The target was the DNA-directed RNA polymerase subunit of Zymoseptoria.

Target sequence: MFFVKNMDREVTIHPSYFNSDAEKIVLDRLRADIEGTIEGTLMVIRIVDVEDISEPKLQPGTGMAVYHLHYRAIVWRPFRGEVVDGLVSSVVNNGFFVDVGALSVFVSKAMIPSTLKYTMEGSTPAFTDNQDQSVERGTQVRLRIKGIRGEMGSMYAIGSIREDYLGPLLQ

Starting nanobody, numbered sequentially along the chain: QVQLVESGGGLVQPRGSLRLSCAASGFKHPIKYMSWYRQAPGKEREMVSTIWLGFDITNYSDSVKGRFTISRDNAKNTVYLHMNSLKPEDTAVYYCNAESPRESPWGQGTQVTVSS

The two are predicted to dock like this:
């Protein structure tokens, strides 16, 4: 589900960047740090606006400037049962991995139609029916999210292509 | 500052064992997976083993399957490569690689030499 969320973050800037454009540097750092990443259970898609930037606080001992920012971002919260498209990043003998933006999804062999068999053709692992369907690195696939887990600030999912309208997409 | 530090390489006799370590530090985002690669003189760098940290799924090249084991320390972003039944063809510089959002650094490498 995509929605706009109020968020906050601390950004630390080296004193060599203290100039008339300090706010621009802080905003550029925020975008670089957060856009396209997972924060808790949410994927941050894009910053909409920055509502507030604090006065800098100097860190004792380092002299770095710490800014606290309040901003709004478009976020995606994945949920169980959602159908998503992604790119296959790796294939192993017990399944394959799919990147859905920053979310990593594993599709186990049990969640792959039995017509797609694991093969190692010319050192390239794939799941293929040796006809018109193949899942290999770089293949675009449509999958259903079967479970979502988060731990220690990261999030990953398990998925399935074992339904009629799921699996590798035509190029 | 993102860093990968390999250690544990050295000279070993055939059929011997070594354990390599790769310690990761300075990552701003969680590491998705860590890999060992190797490069022998005059050859391309090749994948040896990968572990997907969130899933604890492992993969091995056919040349090392059954002889090498990749493992991790859950608390420290450290992976190990347990190398058993070493052969002269395992002689190479072994590199650690980690993948996270926006960062895919390599370590400096550690030399493994298998000779009689």
């Amino acid at each position: 589900m995509f929605f706009v969320k109020n968020m906050d973050r601390e950004v630390t800037i080296h004193p060599s960047y203290f100039n008339s454009d300090a706010e621009k540097i802080v905003l550029d750092r925020l975008r670089a740090d957060i856009e396209g990443t997972i924060e808790g259970t949410l994927m941050v898609i894009r910053i909409v606006d920055v509502e507030d930037i604090s006065e800098p606080k100097l860190q004792p001992g380092t002299g770095m400037a710490v800014y606290h920012l309040h901003y709004r971002a478009i976020v995606w919260r994945p949920f169980r049962g959602e159908v998503v498209d992604g790119l296959v990043s790796s294939v192993v003998n017990n399944g394959f991995f799919v990147d859905v933006g920053a979310l990593s999804v594993f599709v186990s062999k049990a969640m792959i139609p039995s017509t797609l068999k694991y093969t190692m053709e010319g050192s390239t692992p794939a799941f293929t029916d040796n006809q018109d369907q193949s899942v290999e690195r770089g293949t675009q696939v449509r999958l259903r999210i079967k479970g979502i887990r988060g731990e220690m600030g990261s999030m990953y999912a398990i998925g399935s292509i074992r339904e009629d309208y799921l699996g590798p997409l035509l190029q | 500052q993102v860093q990968l530090v390999e250690s544990g390489g050295g000279l070993v006799q055939p059929r011997g064992s070594l354990r390599l370590s790769c310690a990761a530090s300075g990552f701003k985002h969680p590491i998705k997976y860590m890999s060992w690669y190797r490069q022998a003189p005059g050859k391309e760098r090749e994948m040896v083993s990968t572990i997907w940290l969130g899933f604890d799924i492992t993969n091995y090249s056919d040349s090392v399957k059954g002889r090498f084991t990749i493992s991790r320390d859950n608390a420290k972003n450290t992976v190990y490569l347990h190398m058993n039944s070493l052969k002269p063809e395992d002689t190479a510089v072994y590199y650690c690689n980690a993948e996270s959002p926006r960062e895919s650094p390599w370590g400096q490498g550690t030399q493994v030499t298998v000779s009689s």

All structures and binding outcomes below were computed, not measured.

## Trial 1: P30K

With P30K, the binder's predicted affinity for the target fell. Lysine lay against target Ser154, as Pro30 of the binder's CDR1 had, and found no new partner. It may have given up proline's stiffening of the loop for no return. The starting design remained the incumbent.

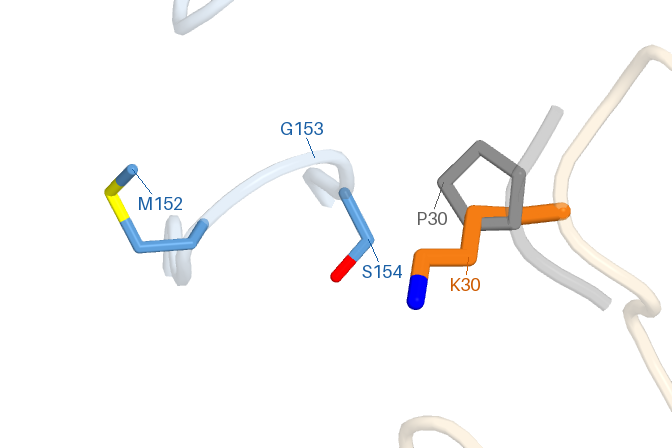
P30K near target Met152, Gly153 and Ser154, with the old side chain gray, the new one orange and target residues blue. In every panel, a dashed line is a polar contact in that particular model; a bond that most other predictions lack is treated as absent in the text.

## Trial 2: I57T

Introducing I57T brought a large decline in predicted binding. Binder Ile57, in CDR2, had rested on target Phe97 and Phe106, whereas the variant could not be placed reliably. Threonine is smaller and more polar, and probably covered these aromatic rings poorly.

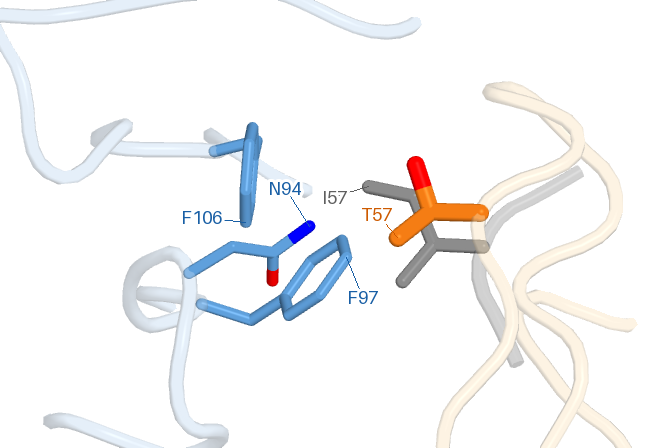
I57T with target Asn94, Phe97 and Phe106.

## Trial 3: P101V

P101V likely made the binder tighter than the incumbent. Binder Pro101, in CDR3, had only grazed target Thr37. Valine packed against both Thr37 and Ala102 of the target, and binder Arg102 also gained contact with Thr37. A branched hydrophobic side chain appeared to suit these small, methyl-bearing residues. The variant became the incumbent.

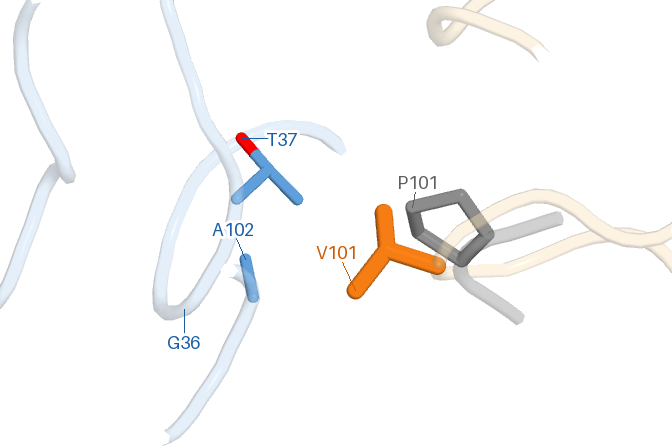
P101V with target Gly36, Thr37 and Ala102.

## Trial 4: I57T/N59Y

With I57T/N59Y, predicted affinity fell sharply. In the incumbent's CDR2, Ile57 met target Phe97 and Phe106, and Asn59 met target Val92; the variant had no dependable binding geometry. I57T had already been damaging alone, so the result showed only that tyrosine did not rescue it.

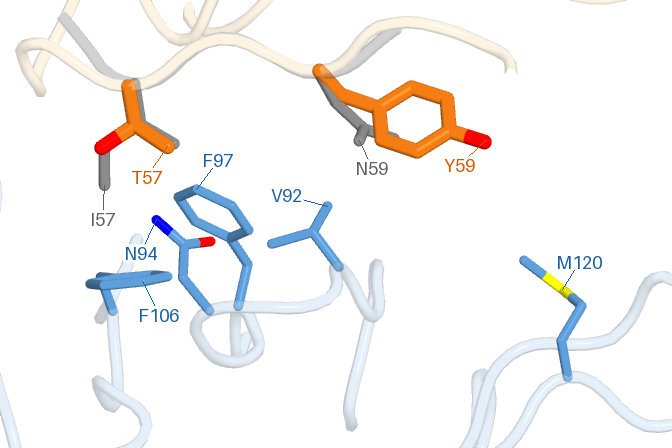
I57T/N59Y laid onto the earlier design's pose, with target Val92, Asn94, Phe97, Phe106 and Met120.

## Trial 5: E103I

Introducing E103I produced a steep decline in predicted binding. Neither side chain at this CDR3 position touched the target consistently. Nevertheless, binder Pro30, Val101 and Arg102 lost their contacts with target Gly153, Ala102 and Thr37, respectively. The glutamate may have supported the loop's shape indirectly.

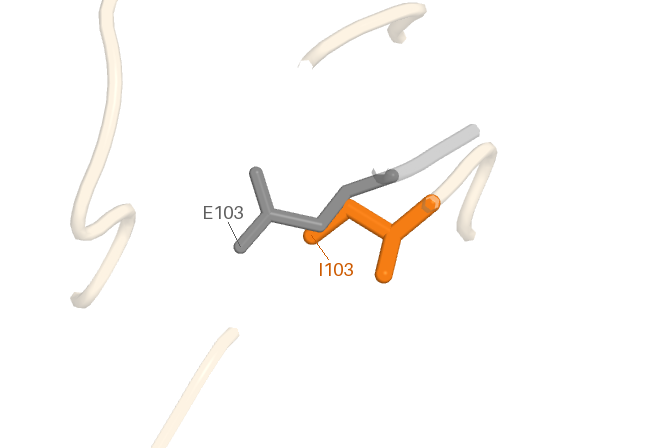
E103I, with no target residue close enough to be drawn.

## Trial 6: L53T/F55L

L53T/F55L likely made the binder much looser than the incumbent. In CDR2, Leu53 had no stable partner, but Phe55 touched target Phe97, Ser104, Val105, Phe106 and Tyr156. The variant's placement was uncertain. Loss of the ring was a plausible cause, although this trial did not separate the changes.

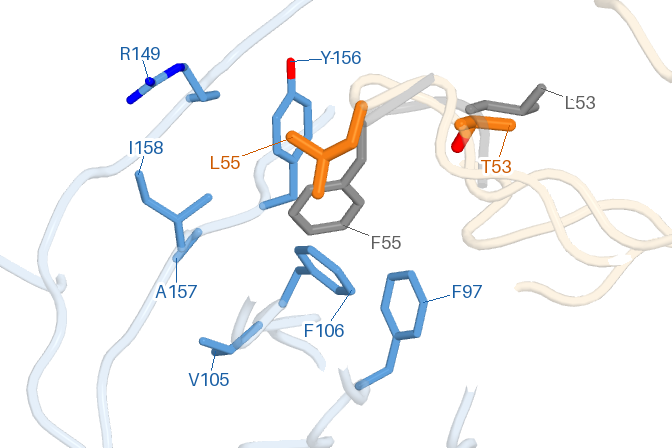
L53T/F55L with target Phe97, Val105, Phe106, Arg149, Tyr156, Ala157 and Ile158.

## Trial 7: G54R/N59I

With G54R/N59I, computed affinity dropped markedly. Binder Gly54, in CDR2, had brushed target Glu151 and Tyr156, while binder Asn59 lay against target Val92. No trustworthy model of the new complex emerged, so neither a charged side chain at 54 nor a branched one at 59 could be singled out.

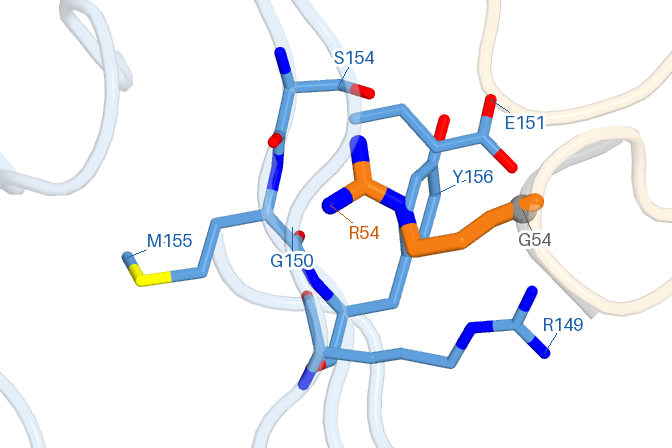
G54R laid onto the earlier design's pose, with target Arg149, Glu151, Ser154, Met155 and Tyr156.

## Trial 8: P30H

Introducing P30H led to a decline in predicted binding. Binder Pro30 had touched target Gly153 and Ser154. Histidine packed against target Ile38, Ser154 and Tyr156, and hydrogen-bonded to Ser154 and the Ala102 backbone.

The binder's CDR2 contacts changed as well. Leu53 reached target Tyr156 and Phe55 reached target Arg149 and Ile158, but Phe55 left target Phe97 and Ser104, and Trp52 left target Val92. The new contacts apparently did not compensate for disturbing this hydrophobic packing.

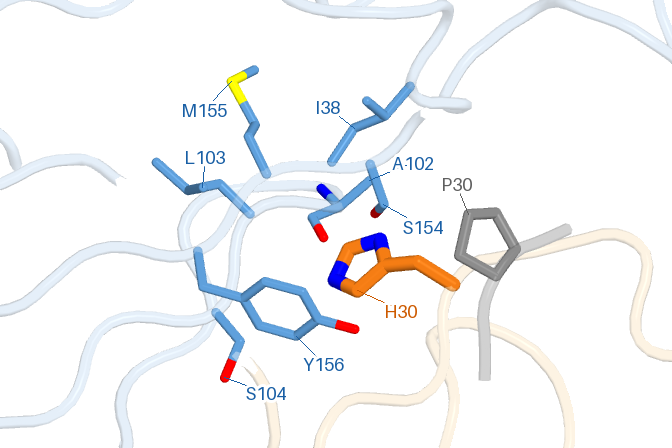
P30H with target Ile38, Ala102, Ser104, Ser154 and Tyr156.

## Trial 9: P30V

P30V likely made the binder looser than the incumbent. Valine kept proline's contacts with target Gly153 and Ser154, so contacts did not explain the loss. Together with the lysine and histidine results, this suggested that proline's constrained backbone mattered to CDR1.

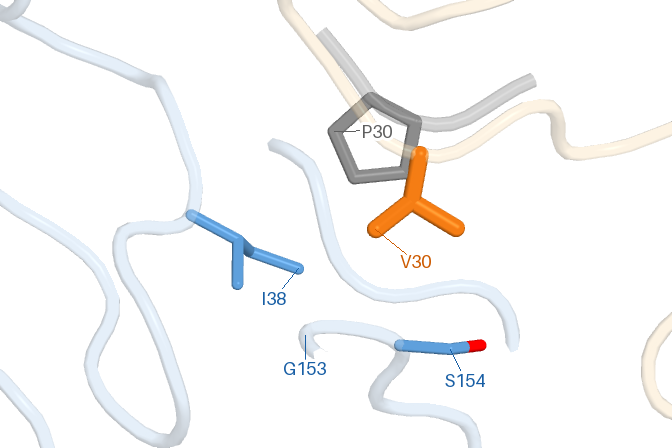
P30V with target Ile38, Gly153 and Ser154.

## Trial 10: L53R

With L53R, modelled affinity fell. Arginine reached target Tyr156, where leucine had made no lasting contact. However, binder Phe55 lost target Ser104 and Val105, and binder Arg102 lost target Thr37. Accommodating the long side chain may have unseated more useful interactions.

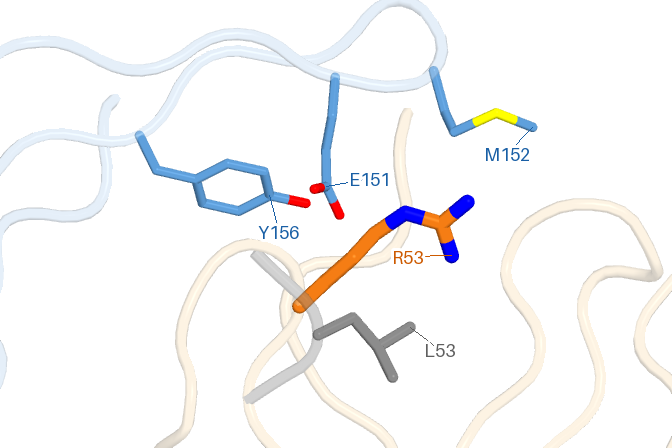
L53R with target Glu151, Met152 and Tyr156.

## Trial 11: V101N

Introducing V101N caused a large decline in predicted binding. Asparagine kept valine's contact with target Ala102 but not with Thr37, and the binder shifted on the target. Binder His29, Pro30 and Phe55 lost target Thr37, Gly153 and Val105, respectively. The polar amide seemed unable to anchor CDR3 as valine had.

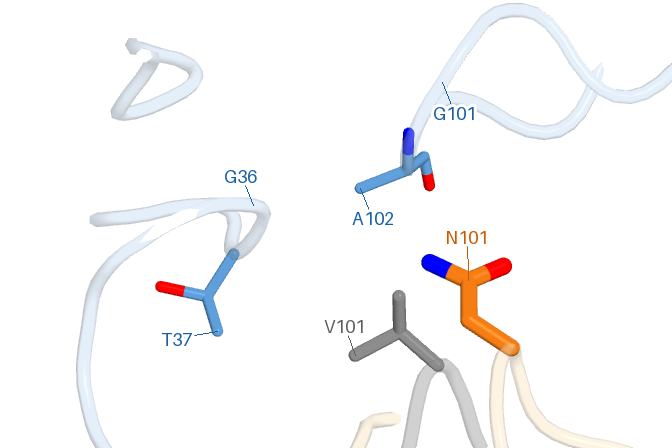
V101N with target Gly36, Thr37, Gly101 and Ala102.

## Trial 12: G54T

G54T likely made the binder far looser than the incumbent. Glycine had made slight contact with target Glu151 and Tyr156, whereas the threonine variant adopted no convincing position. Branching next to the backbone may have been hard to accommodate at this point in CDR2.

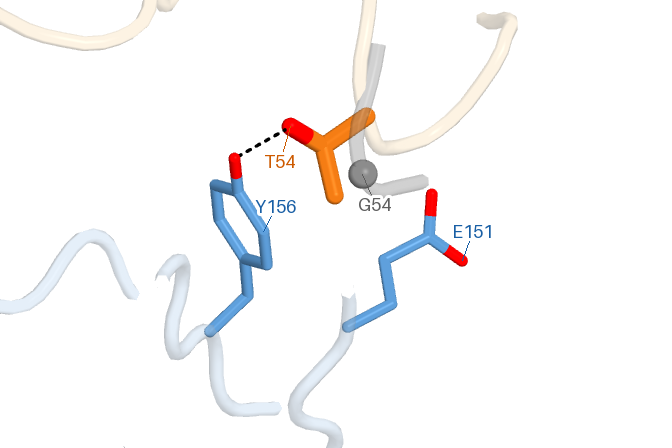
G54T with target Glu151 and Tyr156.

## Trial 13: Y33E

With Y33E, predicted affinity rose. Neither tyrosine nor glutamate at this CDR1 position engaged the target steadily, but neighboring binder Lys32 gained a hydrogen bond to target Ser104. The benefit was presumably indirect, perhaps through the positioning of that lysine. The variant became the incumbent.

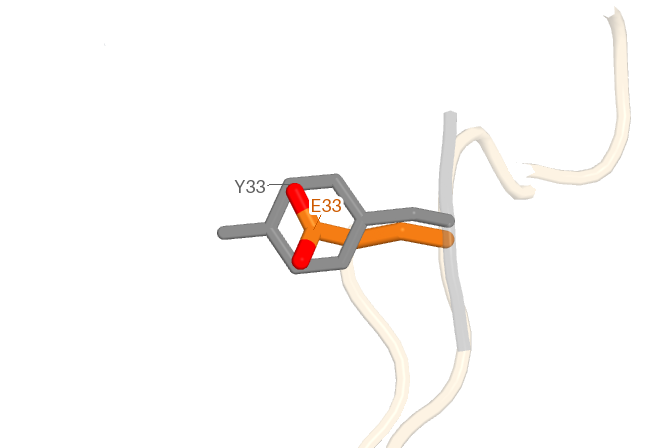
Y33E, with no target residue near enough to be shown.

## Trial 14: W52L

Introducing W52L gave a severe decline in predicted binding. Binder Trp52, in CDR2, had covered target Val92 and Phe97, and the variant could not be positioned with confidence. Leucine, though hydrophobic, probably lacked the broad, flat face needed to span these strand residues.

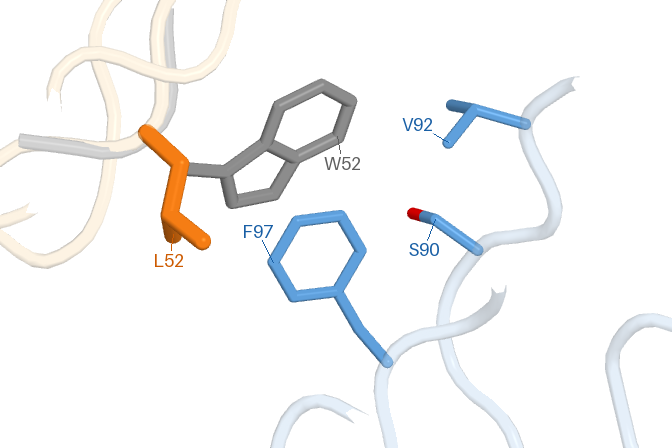
W52L laid onto the earlier design's pose, with target Ser90, Val92 and Phe97.

## Trial 15: G54M/S100D

G54M/S100D likely made the binder tighter than the incumbent. Binder Gly54 had formed a backbone hydrogen bond to target Tyr156, and methionine instead packed against that residue. Position 100, in CDR3, had no consistent target contact before or after. Binder Lys28 gained a salt bridge to target Asp33, while binder Lys32 lost its hydrogen bond to target Ser104.

A flexible, unbranched, nonpolar side chain may have fitted beside the tyrosine where threonine had not, but neither change was tested alone. Both were carried into the new incumbent.

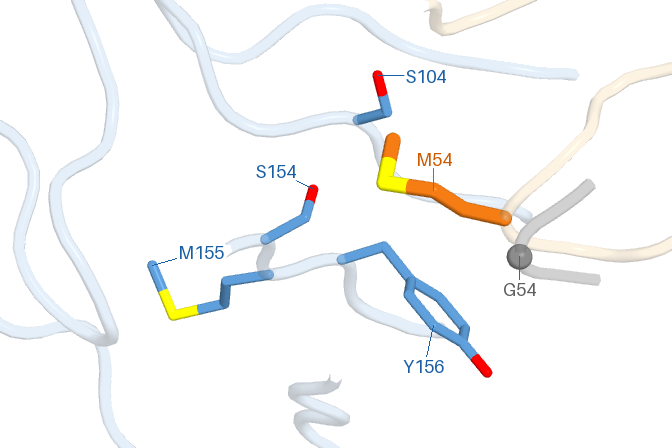
G54M with target Ser104, Ser154, Met155 and Tyr156.

## Trial 16: F55K/N59I

With F55K/N59I, predicted affinity fell steeply. Binder Phe55 had occupied the patch between target Phe97, Phe106 and Tyr156, and binder Asn59 had touched target Val92. The variant's binding mode was unresolved. Placing a charge in that largely nonpolar patch was probably costly, although N59I may also have contributed.

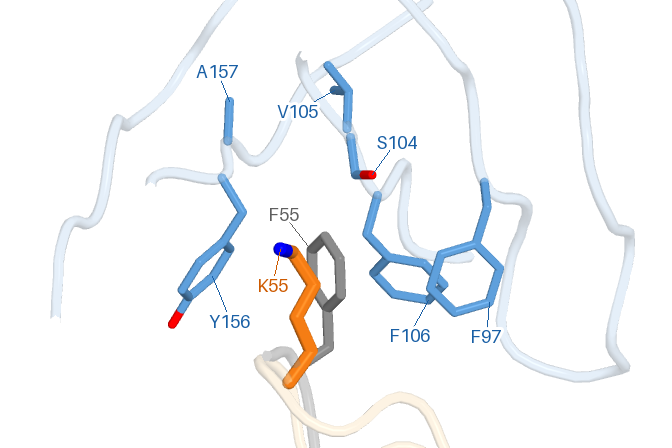
F55K laid onto the earlier design's pose, with target Phe97, Ser104, Val105, Phe106, Tyr156 and Ala157.

## Trial 17: F55L

Introducing F55L resulted in a large decline in predicted binding. Leucine retained target Phe106 and Tyr156 but lost phenylalanine's contacts with Phe97, Ser104 and Val105. Hydrophobicity alone thus seemed insufficient without the ring's reach. This change could by itself have accounted for the result of L53T/F55L.

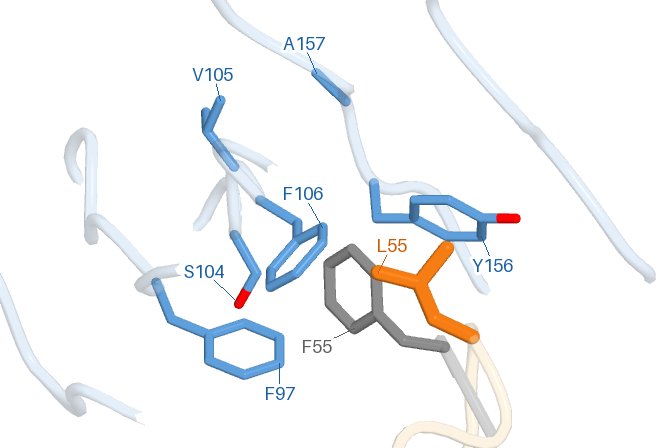
F55L with target Phe97, Ser104, Val105, Phe106, Tyr156 and Ala157.

## Trial 18: K28R

K28R likely left the binder neither tighter nor looser than the incumbent. At this CDR1 position, both lysine and arginine formed a salt bridge with target Asp33 while lying near the like charge of target Arg29. That balance was unchanged, and Lys28 was retained.

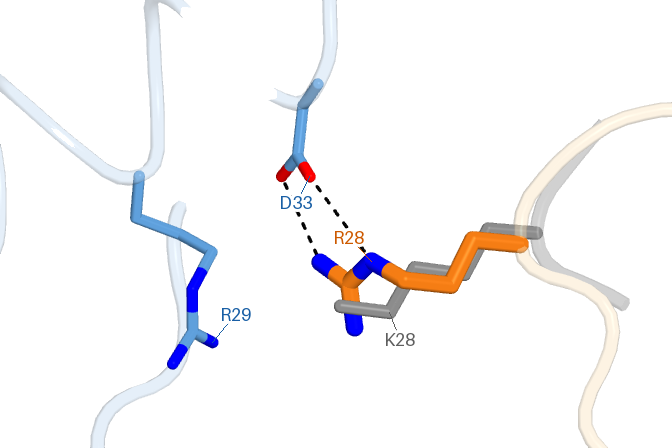
K28R with target Arg29 and Asp33.

## Final design and target preferences

The best design carried Y33E/G54M/S100D/P101V. It was predicted to bind far better than the starting nanobody, and its interface was modelled with confidence.

Final sequence: QVQLVESGGGLVQPRGSLRLSCAASGFKHPIKEMSWYRQAPGKEREMVSTIWLMFDITNYSDSVKGRFTISRDNAKNTVYLHMNSLKPEDTAVYYCNAEDVRESPWGQGTQVTVSS

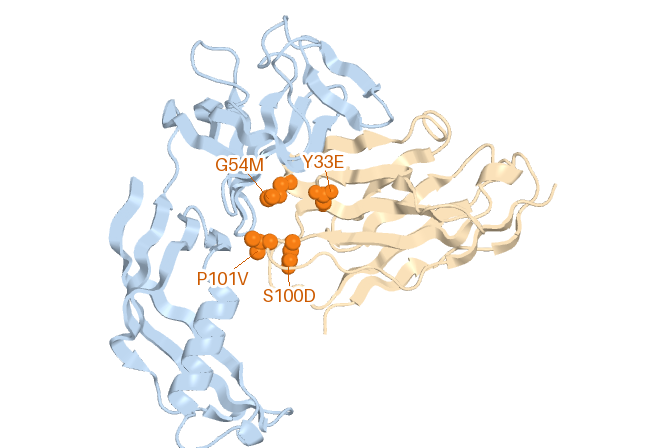
The final complex, with the target pale blue, the binder pale orange and side chains that differ from the start as orange spheres.

The predictions favored a hydrophobic CDR2 laid across the target's strands. Binder Trp52 covered target Ser90, Val92 and Phe97; binder Phe55 spanned target Phe97, Ser104, Val105, Phe106 and Tyr156; and binder Ile57 met target Phe97 and Phe106. Large aromatics were preferred at 52 and 55, and a nonpolar side chain at 57. Binder Met54, against target Tyr156, was favored in combination with Asp100. Binder Asn59, against target Val92, was never changed alone.

In CDR3, the predictions favored a compact hydrophobic residue at 101 against target Thr37 and Ala102, beside Arg102, which hydrogen-bonded to the backbone of target Ala32 and Glu35. In CDR1, they favored proline at 30 against target Ser154, and accepted either lysine or arginine at 28 opposite target Asp33. Binder His29 on target Thr37 and the salt bridge from binder Lys32 to target Asp99 were present but untested. Glutamate was preferred at binder positions 33 and 103, despite making no steady target contact.

The changes to avoid, on these predictions, were smaller or more polar residues at 52, 55 and 57, threonine at 54, asparagine at 101, isoleucine at 103 and replacement of Pro30. New contacts that came at the expense of Phe55's packing, as with P30H and L53R, were also disfavored.